Side-chain swaps in a minibinder against glycine cleavage system H protein

A phenylalanine on a beta strand, with valines and acidic residues nearby, marks the site examined on glycine cleavage system H protein. The binder was a helical design of 68 residues. All structures and effects on binding were computed, and none was tested by experiment.

Target sequence: MRFTKDHEWVALDGDVATIGITAHAAEQLGDVVFVEVPEVGRQVKAGDAFAVVESVKAASDVYAPVTGEVVEANEALSGAPETVNAEPEAGGWFAKVRVADPAELDGLMDKAAYDAFVANS

Starting binder: SNLSPEERKREYRKAVKLAVIFLVEQGASDPTVVETMRRFIEATAASYDVSAEEVIGAAKNVLAVVRQ

In the starting model, Arg13, Val16 and Lys17 of binder helix 1 and Ala58 of helix 3 surrounded that phenylalanine, target Phe34. Helix 1 also formed salt bridges with target Glu36 and Glu54, while binder Val62 and Val65 rested on target Val33. Each round altered the template, meaning the best design up to that point.

In round 1, R13Y gave a predicted verdict of impaired binding. Binder Arg13 had lain against target Phe34 and paired with target Glu36 and Glu54. The tyrosine variant could not be placed reliably on the target, so its contacts were unknown, but the loss of a positive charge beside these carboxylates was a plausible cause.

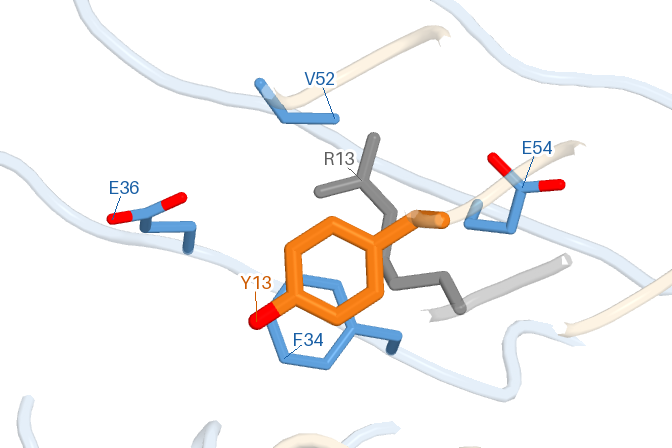
R13Y near target Phe34, Glu36 and Glu54, with the old side chain in gray, the new one in orange and target residues in blue. Here and below, any dashes link polar atoms that lie close in one sampled model; the text counts only contacts that most of the models share.

In round 2, R13W made predicted binding weaker. Again no dependable bound arrangement emerged. Tryptophan offers a broad surface for packing but cannot replace arginine's salt bridges, and the two aromatic swaps together suggested that a ring was a poor substitute for a flexible cation here.

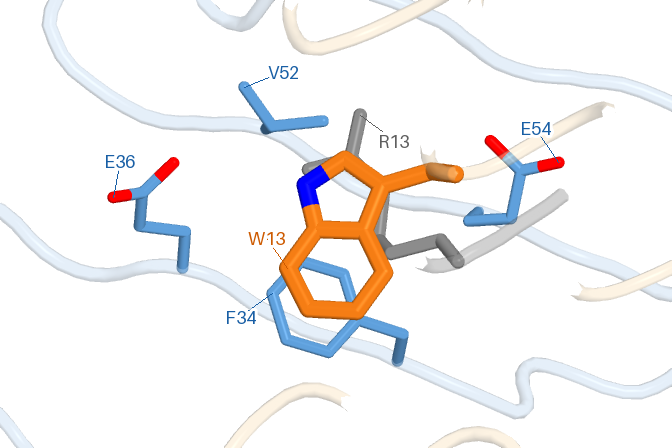
R13W beside target Phe34, Glu36, Val52 and Glu54.

In round 3, V16A/N61D left the modelled hold on the target far looser. Binder Val16 had touched target Phe34, and binder Asn61 target Pro81, whereas the variant's placement was uncertain. Alanine offers less nonpolar surface, and aspartate adds negative charge near an acidic site, but the two effects could not be separated.

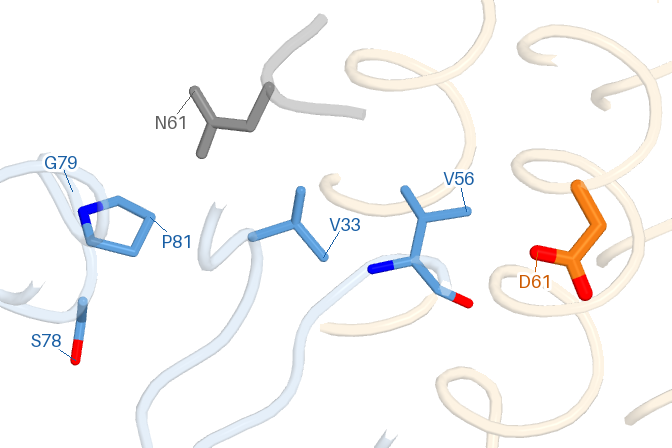
N61D, with the variant laid onto the earlier design's pose, near target Val33, Ser78 and Pro81.

In round 4, K9H was predicted to be a setback. Binder Lys9, on helix 1, had rested against target Glu36, and histidine kept that contact and added a hydrogen bond to it. The contacts therefore did not explain the result, although a mostly neutral histidine might attract an acidic surface less than lysine does.

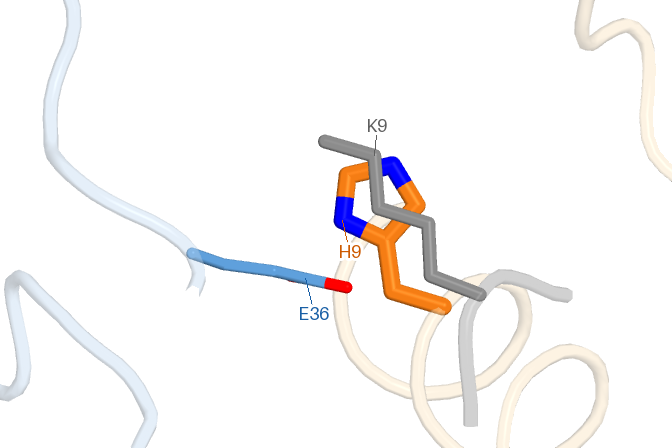
K9H next to target Glu36.

In round 5, K17M appeared to help computed binding greatly, and the variant became the template. Binder Lys17 had contacted target Phe34, Glu54 and Val56, with a salt bridge to that glutamate and hydrogen bonds to the backbone of Ser55 and Val56. Methionine instead lay against target Val33 and Ser55.

Elsewhere, binder Arg10 reached target Ala59 and paired with Asp61, while binder Glu54 came near the like charge of target Glu36. Binder Lys9 lost its contact with Glu36, Arg13 its salt bridge to it, and Val16 its contact with Phe34. The gain may thus have reflected a wider resettling of the interface.

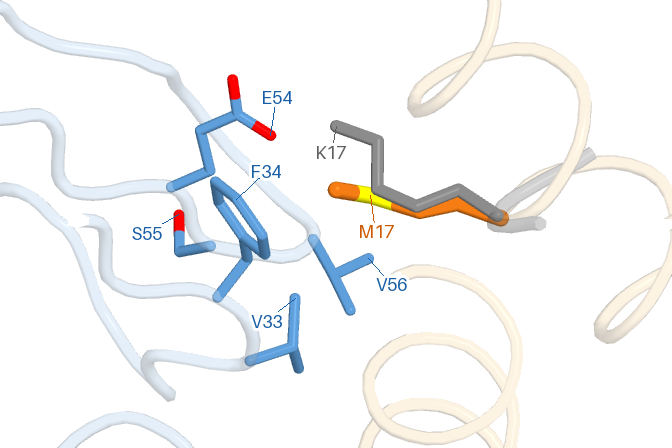
K17M among target Val33, Phe34, Glu54, Ser55 and Val56.

In round 6, N2P/N61R yielded a binder predicted to be severely impaired. Binder position 2, in a loop, had no lasting target contact in either form. In the template, binder Asn61 touched target Val33 and Pro81 and hydrogen-bonded to the Val33 backbone. Arginine kept Pro81 but bonded to the backbone of target Ser78, and several helix 1 contacts reverted to the starting pattern. Leaving Val33 could have been costly, though an effect of the proline was not excluded.

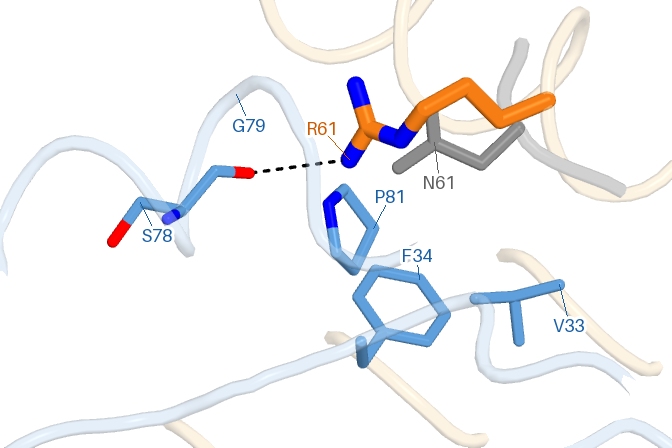
N61R with target Val33, Ser78 and Pro81.

In round 7, M17K/P31A tightened the predicted hold, and both swaps were carried forward. The restored lysine regained its salt bridge with target Glu54, its contact with Val56 and its hydrogen bond to the Ser55 backbone, while binder Arg10 stayed paired with target Asp61. Position 31, on binder helix 2, made no stable target contact before or after. The new template differed from the start only by P31A, so that swap accounted for its advantage over the start, perhaps indirectly, since alanine generally suits a helix better than proline.

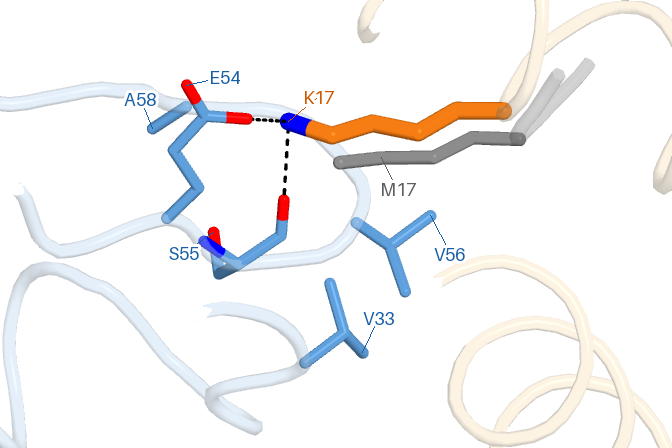
M17K alongside target Val33, Glu54, Ser55 and Val56.

In round 8, E54Y was a likely step backward for modelled binding. Binder Glu54, on helix 3, had sat close to target Glu36, and tyrosine leaned on target Ser78 instead. Removing a like-charge pairing might have been expected to help, so the contacts left this outcome unexplained.

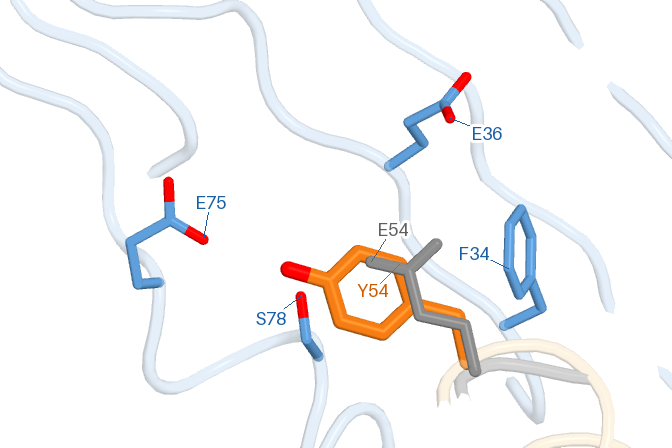
Binder swap E54Y near target Phe34, Glu36 and Ser78.

In round 9, R10H seemed to hurt predicted binding badly. Arginine had lain on target Ala59 and formed a salt bridge with Asp61, whereas histidine only grazed target Glu54. Binder Lys17 also lost its packing and salt bridge with that glutamate. Histidine probably lacked the reach and charge needed to engage Asp61.

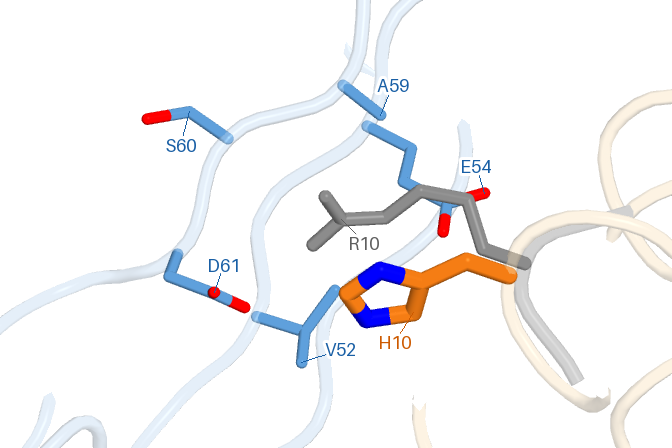
R10H with target Glu54, Ala59 and Asp61.

In round 10, the computed verdict on N61H was greatly impaired binding. Histidine touched target Val33 and Pro81 but lacked asparagine's hydrogen bond to the Val33 backbone, and binder Lys17 no longer packed against target Glu54. As with arginine earlier, the result suggested that the small amide fitted this stretch of backbone better than a larger polar group.

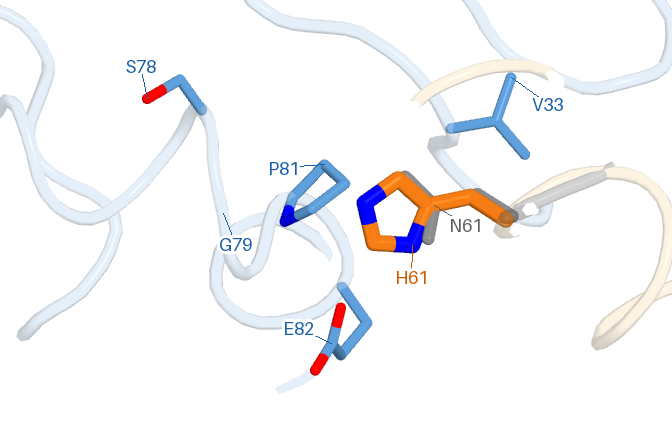
N61H beside target Val33, Gly79 and Pro81.

In round 11, A58M made predicted binding stronger and entered the template. Alanine, on binder helix 3, had touched only target Phe34, while methionine spanned both Val33 and Phe34. Its longer, flexible side chain presumably buried more of this hydrophobic patch.

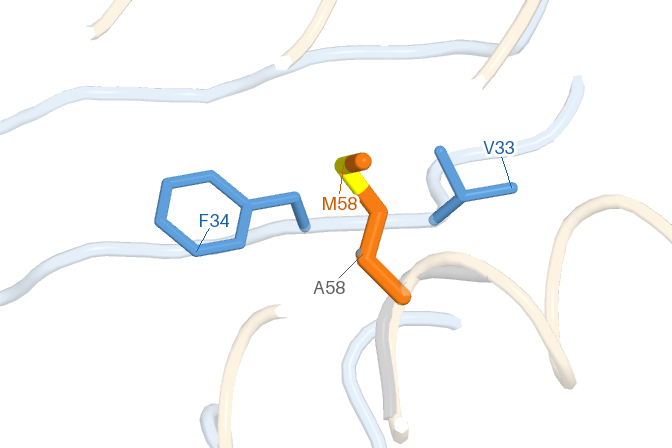
A58M against target Val33 and Phe34.

In round 12, R10K/E54M left the modelled hold about as it was, and the template was retained. Lysine reproduced arginine's contact with target Ala59 and its salt bridge with Asp61, consistent with either long cation serving there. At binder position 54, methionine replaced the like-charge approach to target Glu36 with packing against Phe34 and Glu36. Neither swap was tested alone, so offsetting effects remained possible.

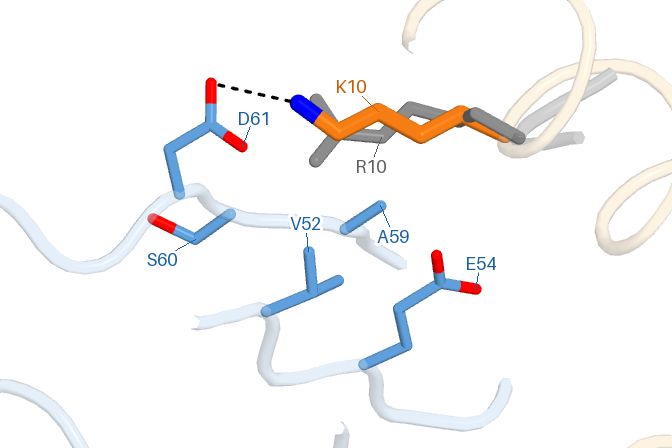
R10K near target Ala59, Ser60 and Asp61.

In round 13, K17Y was predicted to be a major setback. Tyrosine merely brushed target Val56, giving up lysine's salt bridge with target Glu54 and hydrogen bond to the Ser55 backbone. New contacts from binder Glu54 to target Phe34 and from binder Asn61 to target Pro81 did not compensate. Because uncharged methionine had done well here, the bulky, rigid ring was a likelier cause than lost charge alone.

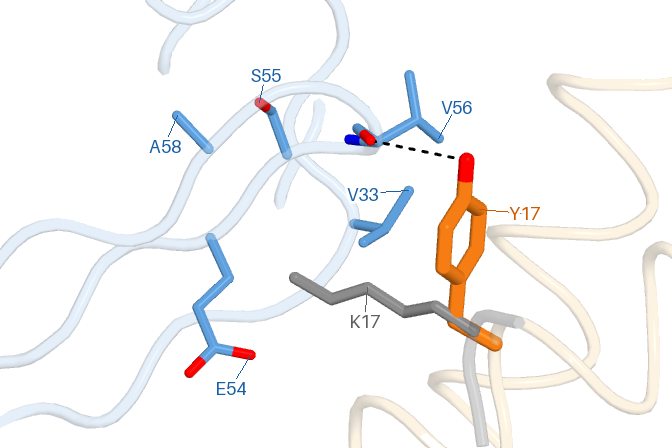
K17Y with target Glu54, Ser55 and Val56.

In round 14, M58Q appeared to harm computed binding severely. Glutamine stayed on target Phe34 but lost Val33, and binder Lys17 lost its packing and salt bridge with target Glu54. Glutamine and methionine are similar in length, which suggested that nonpolar character mattered at this patch as well as reach.

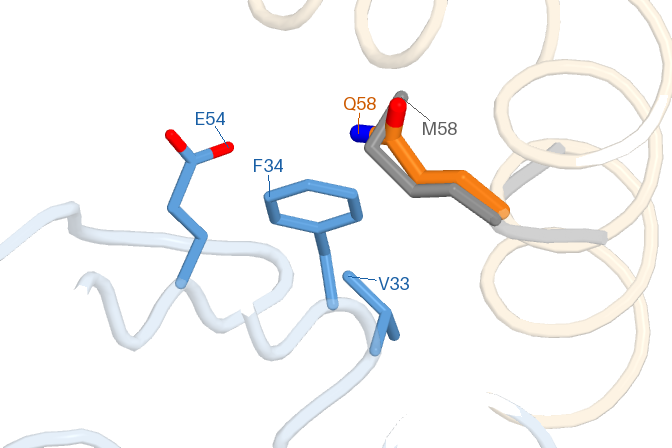
M58Q beside target Val33, Phe34 and Glu54.

In round 15, E54N/V62T gave a binder predicted to be roughly equivalent, and neither swap was kept. Asparagine removed the charge near target Glu36 and made only glancing contact with Phe34. Binder Val62 had rested on target Val33, whereas the similarly shaped threonine rested on Val56. Binder Lys17 stopped packing against target Glu54. These changes may have been minor or may have cancelled out.

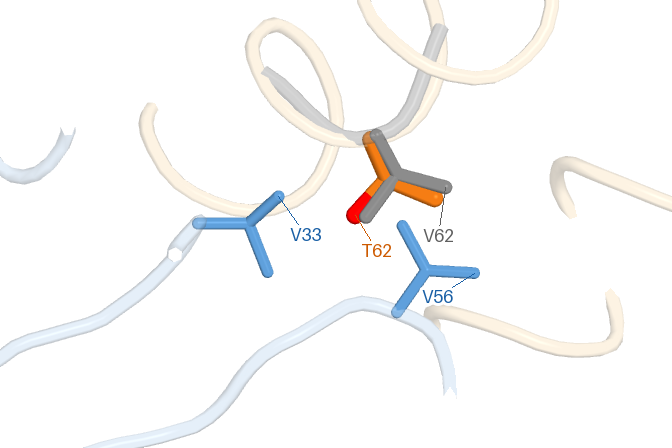
V62T with target Val33 and Val56.

In round 16, V62H made predicted binding far weaker. Valine had fitted against target Val33, but the histidine variant had no trustworthy position on the target. Since threonine had been tolerated in a paired swap, the size and shape of the ring seemed a likelier problem than polarity alone.

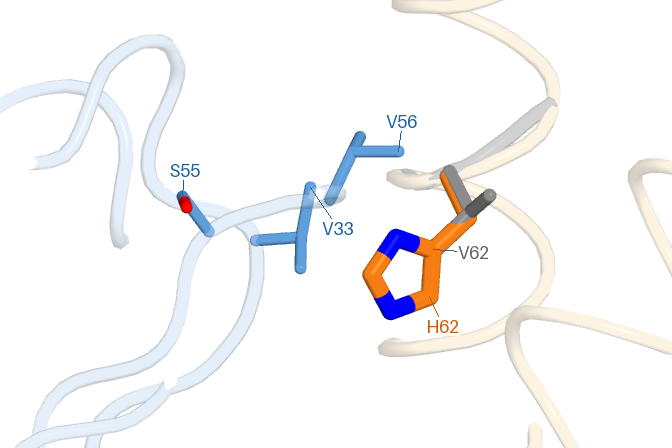
V62H, with the variant laid onto the earlier design's pose, near target Val33, Ser55 and Val56.

The best design overall was the template from round 11. It carried P31A/A58M relative to the start, had a confidently modelled interface, and was predicted to bind far better than the starting binder.

Final binder: SNLSPEERKREYRKAVKLAVIFLVEQGASDATVVETMRRFIEATAASYDVSAEEVIGMAKNVLAVVRQ

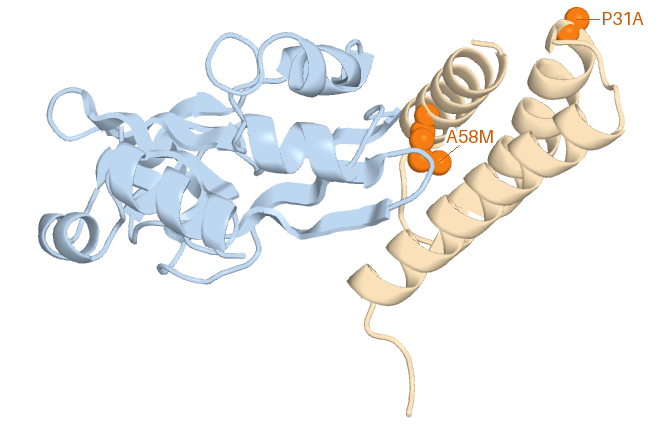
The whole final complex, with the target in pale blue, the binder in pale orange and the side chains changed by P31A/A58M as orange spheres.

Taken together, the predictions favored long, positively charged side chains on binder helix 1: Arg10, or possibly lysine, for target Asp61, and Arg13 and Lys17 for target Glu54, with methionine also workable at position 17. On helix 3 they favored a flexible nonpolar Met58 across target Val33 and Phe34, Asn61 bonded to the Val33 backbone, and a compact residue such as valine at 62. Binder Val65 contacted target Asp31 and Val56 but was never varied. Alanine was preferred to proline at binder position 31 despite making no steady contact, and no variant that removed the charge of binder Glu54 brought a gain. The predictions argued against rings at binder positions 9, 10, 13, 17, 54, 61 and 62, against polar glutamine at 58, and against giving up the asparagine at 61.